Designing a minibinder against an Aeromonas type I restriction endonuclease

The target is a type I restriction endonuclease from Aeromonas, possibly just one domain of the enzyme. Its site combines helices, strands and loops, with hydrophobic side chains lying near charged ones.

Target sequence: MENRAREKAFQDHIIEQLAASGWLVGESAHYDKERALYPEDLIAYVQESQPEGWQKYRKTYGEEPERHLLNAVVRSLESDERGTLWLLRHQVEDRGHRLAVATFKPDHDLNPELVERYAKNRLRVVPELVYSPHGYEGRLDLTLFLNGIPVATLELKSCFKQSLENAAAVPLRPPTGDGGQA

Starting binder, 91 residues: MSKREERREFLRDLFELLELAFFNMNVPGITVTINLPGSGKPLILKFDNPSDFLKMSEEERDELIDRLVEAAESGEDSSEFTFSFPDEDEE

Predicted complex (target, then binder):
Amino acid sequence: MENRAREKAFQDHIIEQLAASGWLVGESAHYDKERALYPEDLIAYVQESQPEGWQKYRKTYGEEPERHLLNAVVRSLESDERGTLWLLRHQVEDRGHRLAVATFKPDHDLNPELVERYAKNRLRVVPELVYSPHGYEGRLDLTLFLNGIPVATLELKSCFKQSLENAAAVPLRPPTGDGGQA
Amino acid sequence: MSKREERREFLRDLFELLELAFFNMNVPGITVTINLPGSGKPLILKFDNPSDFLKMSEEERDELIDRLVEAAESGEDSSEFTFSFPDEDEE
């Protein structure tokens, strides 16, 4: 009926709020399902925040250094001991190169290089992400990325007023179809 | 730099990102799923009111983070943690 249009309008409003707070808005079509990354942000962050390190990395590989970077990040994410926490707080290592993939907010502003690198982080929200980590496809309401690395997913409650929170209470407006509460 | 301290710092950093996401968000509730490395199961946080997350003091956030780290380290197979901040006087 119209419920999908209402849910989309609600989601679009939330996305507009995120964009107003400085988040980039992305598309599921730009997500790399095989790598579980949003590649353009990861590549851009490394190139922009670490241009000298990137140039040395390019010279080592010659061809397709972006692809090699993405593969190195995936290997770090798939490590039993490293995963997302280790990667985001440390540098990815590949063929003797060390490249940071994120910079968290410095505790103080005394290091201007860290402040500048922090400002280059790309925060992105991708609605309706279609992912397939093990051959099963799922759909997520909103996915948050830091420099192309997924860090959180958000599921939003309906924008309709809900006065059902006191359990068996009669809702102000019943849901479509039936008034069942789970 | 123990693993416990690394997890605390990661969650602190992630909470700052969530602050940016929640700042103008007006929804009746939100479920956040976070993959905490090394745990094997995602950390699922349910907030009845995202604005209450923004109102937490830094001390309250540190206490929540400690509870999340303890829960992740408990070795129990629980995959979900629900956090509700009371509207009434805090106890």

Every structure here, and every gain, loss or tie, is a computational estimate rather than a measurement. Each candidate is compared with the parent sequence, the best design so far. Replacements are always in the binder, and target residues are marked as such.

What do G29Y and T33R do? Loop residue G29 and strand residue T33 form backbone hydrogen bonds with target K157 and T153, respectively.

Prediction: The candidate ranks far worse, and the binder cannot be placed reliably. Bulky side chains may disturb the backbone pairing, though either replacement could be responsible.

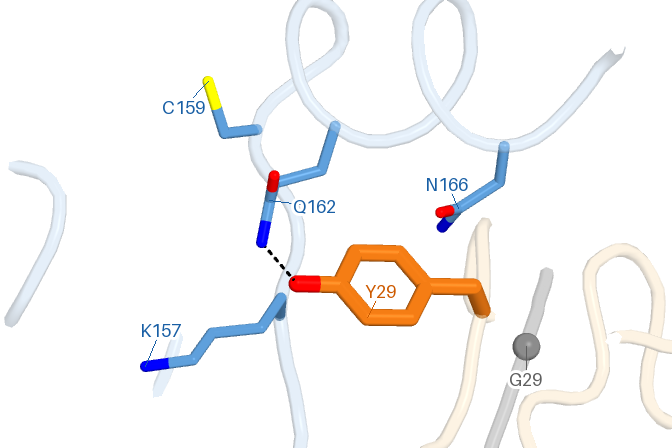
G29Y near target K157, C159, Q162 and N166, with the old side chain gray, the new one orange and target residues blue. Only one of the repeated predictions is pictured each time, with dashes for its possible hydrogen bonds; the text counts only contacts that most of the models share.

How do F10Y and N24G fare? F10, in the first helix, rests against target L85, while loop residue N24 grazes target Q17.

Prediction: The modelled interaction gets much stronger, and this candidate becomes the parent sequence. The binder moves, Y10 reaches target L85, L88 and R89, and G24 still grazes target Q17, although M25 loses target L18. Tyrosine's ring and hydroxyl may suit a patch where leucines meet an arginine, but glycine may also help by easing the loop's turn.

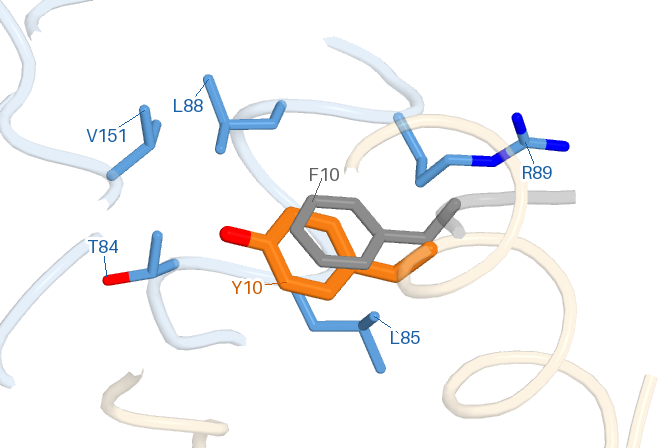
F10Y beside target T84, L85, L88, R89 and V151.

What follows from E6K and F85W? E6, in the first helix, brushes target L85, W86 and H90. F85, in the third strand, contacts target R173.

Prediction: This pair comes out far behind. In an altered pose, K6 leans on target L85, M25 regains target L18, and W85 has no lasting partner. Reversing the charge at position 6 or enlarging the ring at 85 could be costly, but the contacts do not say which.

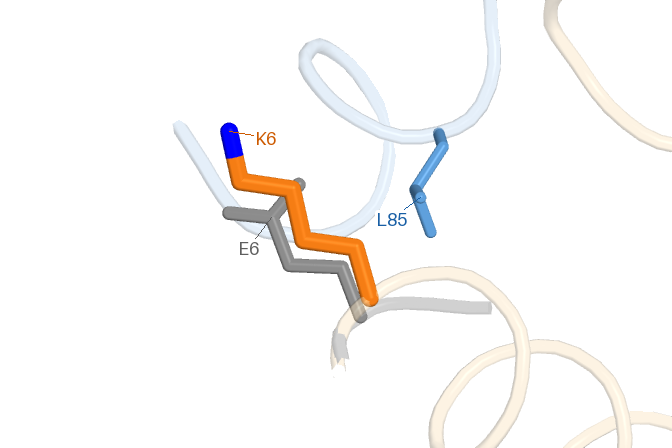
E6K beside target L85, with the old binder overlaid on the new pose.

What about D13P and L14E in the first helix? D13 forms a salt bridge with target R89 and touches target F104, while L14 lies against target V151.

Prediction: The ranking is much worse, with no dependable binding arrangement. Proline tends to break helices, and glutamate would bring charge to a hydrophobic contact, so both are plausible causes.

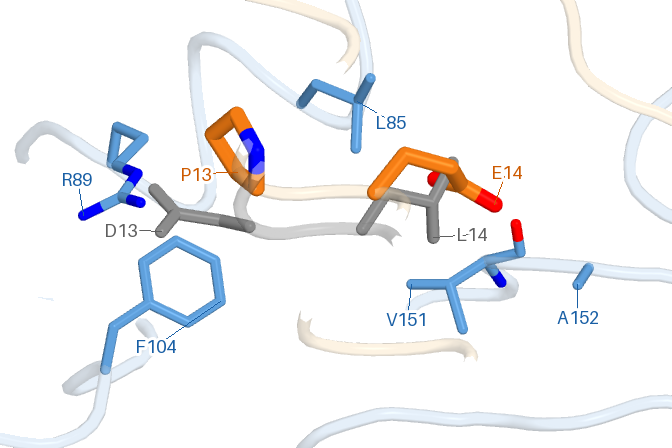
D13P and L14E near target L85, R89, F104, V151 and A152.

How does the binder respond to the loop replacements F23K and V27S? F23 has no consistent target partner, whereas V27 nestles against target F10 and I14.

Prediction: The two designs are about level. S27 only skims those residues, and K23 stays clear of the target. As the binder adjusts, M25 meets target L18 and N26 makes a backbone hydrogen bond to target Q17, perhaps offsetting the looser packing.

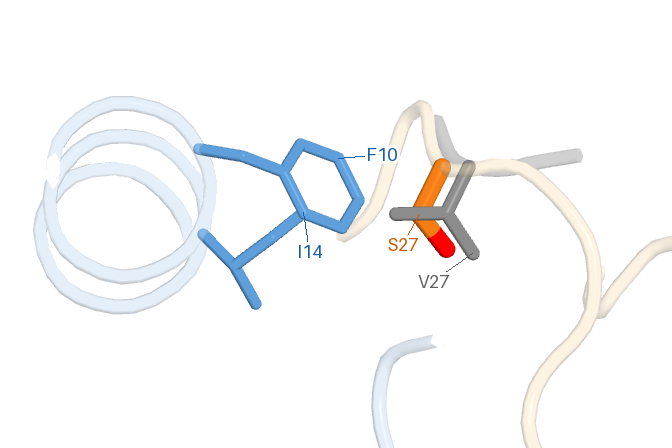
V27S beside target F10 and I14, with the old binder overlaid on the new pose.

Where do M25L and T31I lead? Loop residue M25 touches target I14, and strand residue T31 pairs its backbone with that of target E155.

Prediction: The modelled interaction is essentially unchanged. L25 contacts target I14 and Q17, while I31 keeps the backbone bond and adds target K157. With some repositioning, I34 meets target A152 and D48 forms a salt bridge with target K157, but I30 loses target L156. Leucine preserves hydrophobic character and isoleucine suits a strand, which may explain the tolerance.

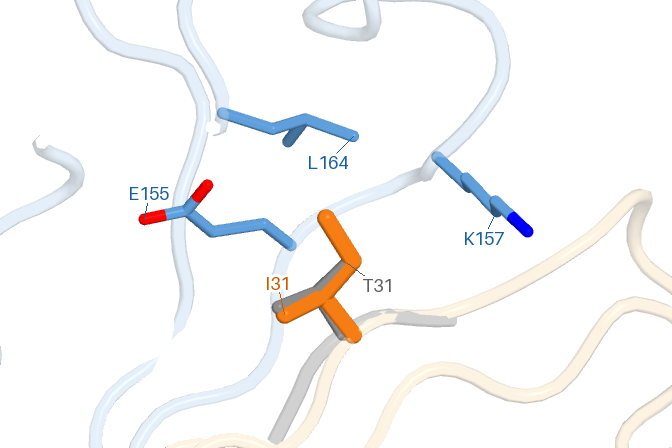
T31I near target E155, K157 and L164, with the old binder overlaid on the new pose.

What is the effect of L17A and P28M? L17 extends from the first helix to target L123, and loop residue P28 sits against target K157.

Prediction: The modelled interaction gets much weaker. The binder resettles with A17 against target W23 and M28 against target F10, L156 and K157. Meanwhile V27 loses target I14 and I30 loses target L154. Shortening the leucine may leave a gap, and removing proline may loosen the loop.

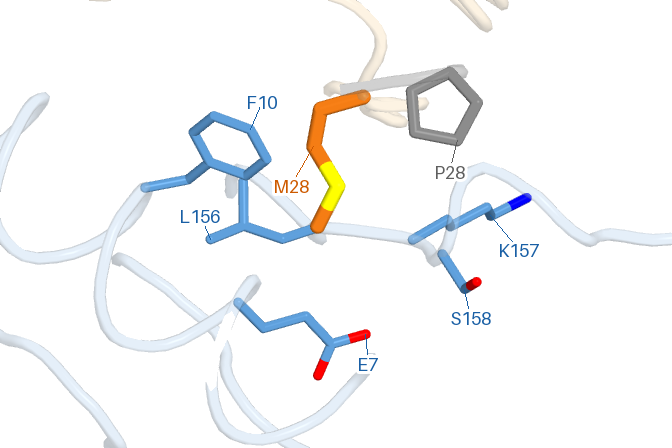
P28M near target F10, L156, K157 and S158, with the old binder overlaid on the new pose.

How do E6D and F22T compare with the parent sequence? Both sites are in the first helix, where E6 lightly touches target L85, W86 and H90, and F22 just reaches target L154.

Prediction: They rank far worse. The binder moves, D6 only grazes target L85, and T22 loses touch. Such faint contacts hardly explain the drop, but both new residues favor helices less, so the fold may suffer.

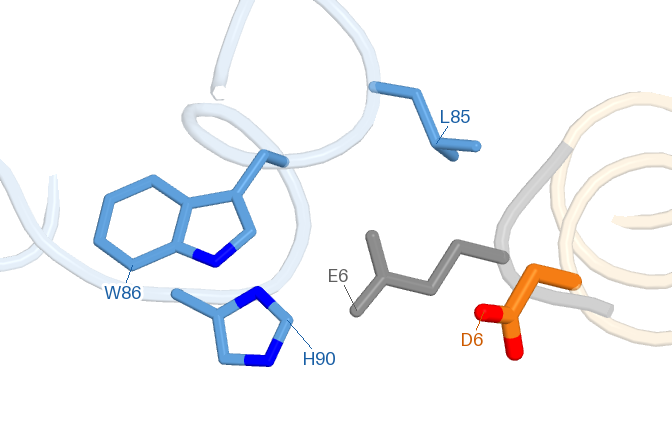
E6D near target L85, W86 and H90.

What happens with Y10V and E90P? Y10 spans target L85, L88 and R89, while loop residue E90 has no regular partner on the target.

Prediction: The candidate comes out behind. In an adjusted pose, V10 keeps target L85 and R89 but misses L88, and P90 remains unengaged. Valine is probably too short to cover the patch, although proline's effect is not separated.

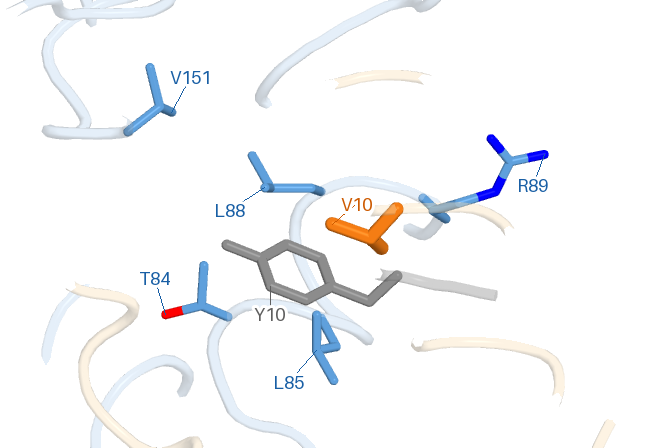
Y10V beside target T84, L85, L88, R89 and V151.

What do L14F and P28L bring? Helix residue L14 contacts target V151, and loop residue P28 contacts target K157.

Prediction: A much weaker modelled interaction results. The binder slides, putting F14 against target A152 and L28 against target S158 and C159. The ring may fit poorly where leucine sat, and the loop may again miss proline's rigidity.

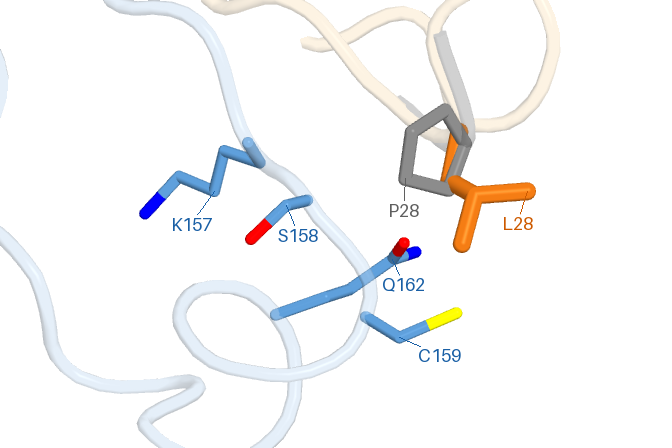
P28L near target K157, S158, C159 and Q162, with the old binder overlaid on the new pose.

How does the loop take M25S and V27I? M25 lies against target I14, and V27 against target F10 and I14.

Prediction: The candidate falls far behind, and its placement is uncertain. Serine removes hydrophobic bulk that the tolerated leucine retained at position 25, a possible cause, though isoleucine could also crowd position 27.

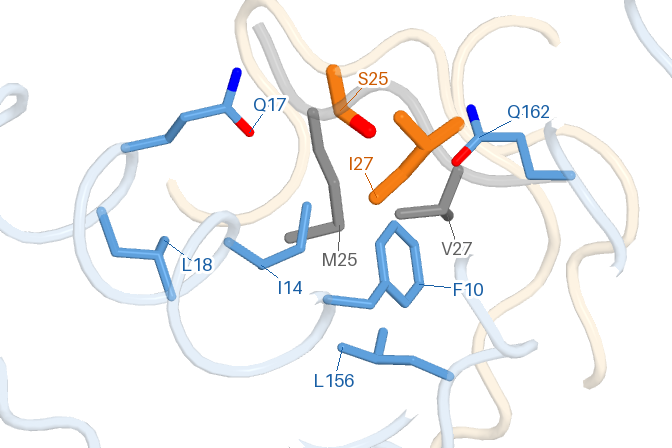
M25S and V27I near target F10, I14, Q17, L18 and L156, with the candidate overlaid on the earlier design's pose.

What comes of E6F and G29Q? E6 skims target L85, W86 and H90, and G29 shares a backbone hydrogen bond with target K157.

Prediction: This combination ranks much worse. The binder is displaced, yet F6 lies against target L85 and W86, and Q29 keeps the backbone bond while also nestling against target K157. These contacts do not explain the loss. The loop may need glycine's conformational freedom, consistent with the G29Y candidate.

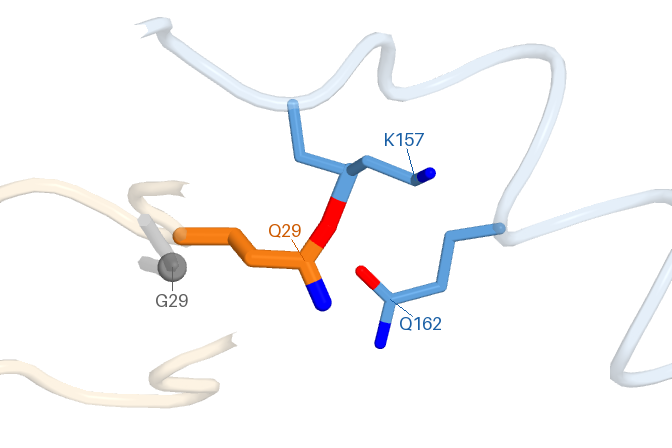
G29Q beside target K157 and Q162, with the old binder overlaid on the new pose.

What do D13S and K55R change? D13 has its salt bridge to target R89 and its contact with target F104. K55, in the second helix, has no sustained contact with the target.

Prediction: The ranking holds about steady. Despite some movement, S13 hydrogen-bonds to target R89 and still touches target F104, while R55 stays unengaged. A neutral hydrogen bond may be able to stand in for the salt bridge.

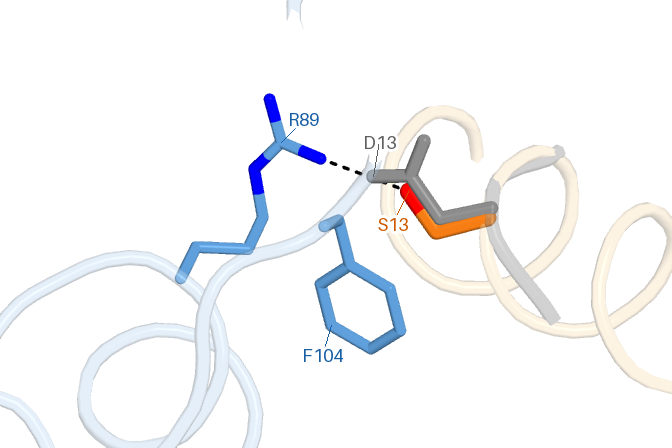
D13S beside target R89 and F104, with the old binder overlaid on the new pose.

How do A21L and M25Y play out? A21, in the first helix, sits against target W23, and loop residue M25 against target I14.

Prediction: The modelled interaction weakens greatly. The binder adopts a different pose, with L21 touching target W23 and V151, and Y25 touching target L18 instead of I14. One or both larger side chains may not fit the original arrangement.

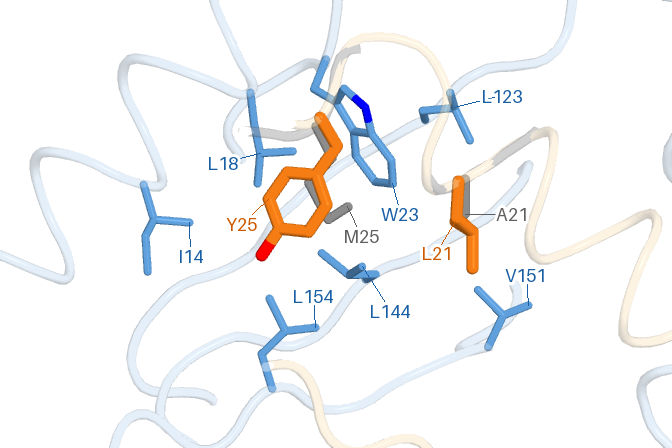
A21L and M25Y near target I14, L18, W23 and V151, with the old binder overlaid on the new pose.

What results from L18M and F85Y? L18, in the first helix, brushes target L144 and A152, while strand residue F85 contacts target R173.

Prediction: The candidate roughly ties with the parent sequence. Neither new residue keeps a target partner. As the binder resettles, L20 gains packing and a backbone hydrogen bond with target W23, and M25 reaches target L18. The lost contacts appear dispensable, or these gains compensate.

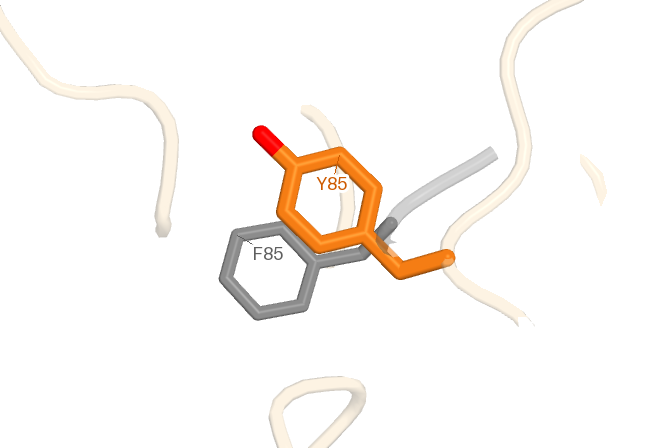
F85Y, with the old binder overlaid on the new pose and no target residue close enough to draw.

What about V27N and F85E? Loop residue V27 rests on target F10 and I14, and strand residue F85 on target R173.

Prediction: The pair ranks far worse. The binder moves, and neither new residue holds a target contact. Since candidates with V27S or F85Y gave up much of the same packing at no net cost, its loss is an incomplete explanation. Glutamate might also destabilize the binder's strand.

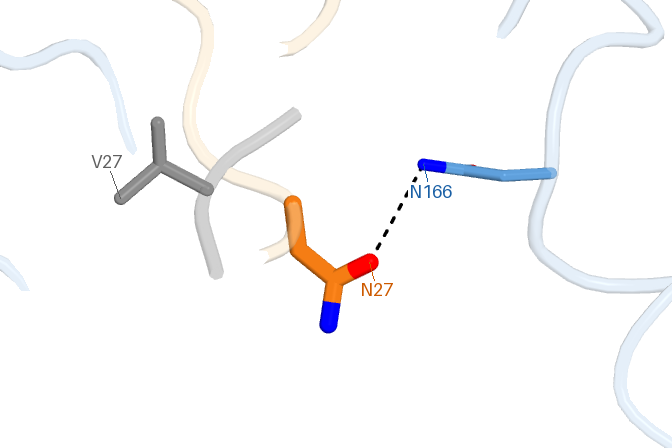
V27N with target N166, the old binder overlaid on the new pose.

How do D52V and K55R fare? Both positions lie in the second helix, and neither is in regular contact with the target.

Prediction: This candidate comes out ahead and becomes the parent sequence. V52 and R55 still make no lasting target contact, but the binder repositions and M25 gains target L18 and L156. The benefit is presumably indirect. K55R appeared earlier in a tie, which hints at a role for D52V without isolating it.

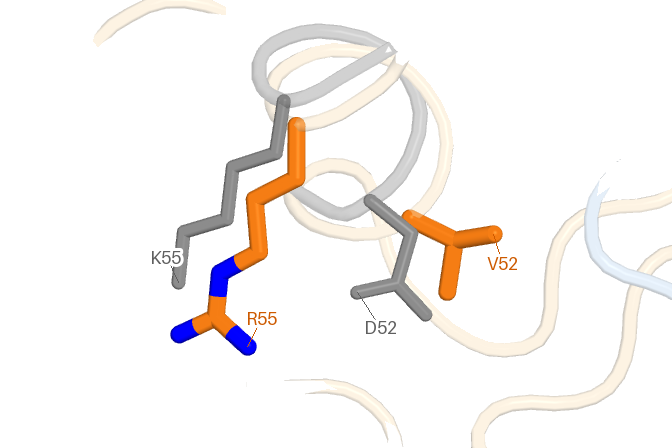
D52V and K55R, with the old binder overlaid on the new pose and no target residue close enough to draw.

That candidate is the best overall, carrying F10Y, N24G, D52V and K55R. It ranks far better than the start, and its interface is predicted with confidence.

Final binder: MSKREERREYLRDLFELLELAFFGMNVPGITVTINLPGSGKPLILKFDNPSVFLRMSEEERDELIDRLVEAAESGEDSSEFTFSFPDEDEE

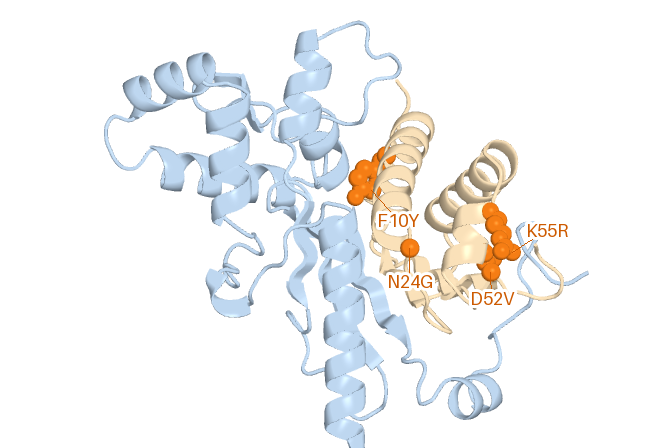
The final complex, with the target pale blue, the binder pale orange and side chains that differ from the start as orange spheres.

For this target, the predictions favor a helix, loop and strand working together, though paired replacements leave individual preferences tentative. In the binder's helix, they favor tyrosine at 10 against target L85 and L88, leucine at 14 against target V151, leucine at 17 against target L123 and L146, and a small residue at 21 beside target W23. Target R89 is met by E9 and by aspartate at 13, where serine also seems acceptable.

In the loop, the predictions favor glycine at 24, methionine or leucine at 25 against target I14, and valine at 27, with serine tolerated. P28 and G29 lead into the strand. Binder positions 29, 31 and 33 pair their backbones with target K157, E155 and T153, while hydrophobic I30 and V32 cover target L154. Away from the interface, V52 and R55 are favored together.

The predictions argue against proline or buried charge in the middle of the first helix, extra bulk at 14, 21 or 29, and a very small or aromatic residue at 25. Every candidate replacing E6, P28 or G29 falls far behind, even when it adds contacts, so those residues are safest kept.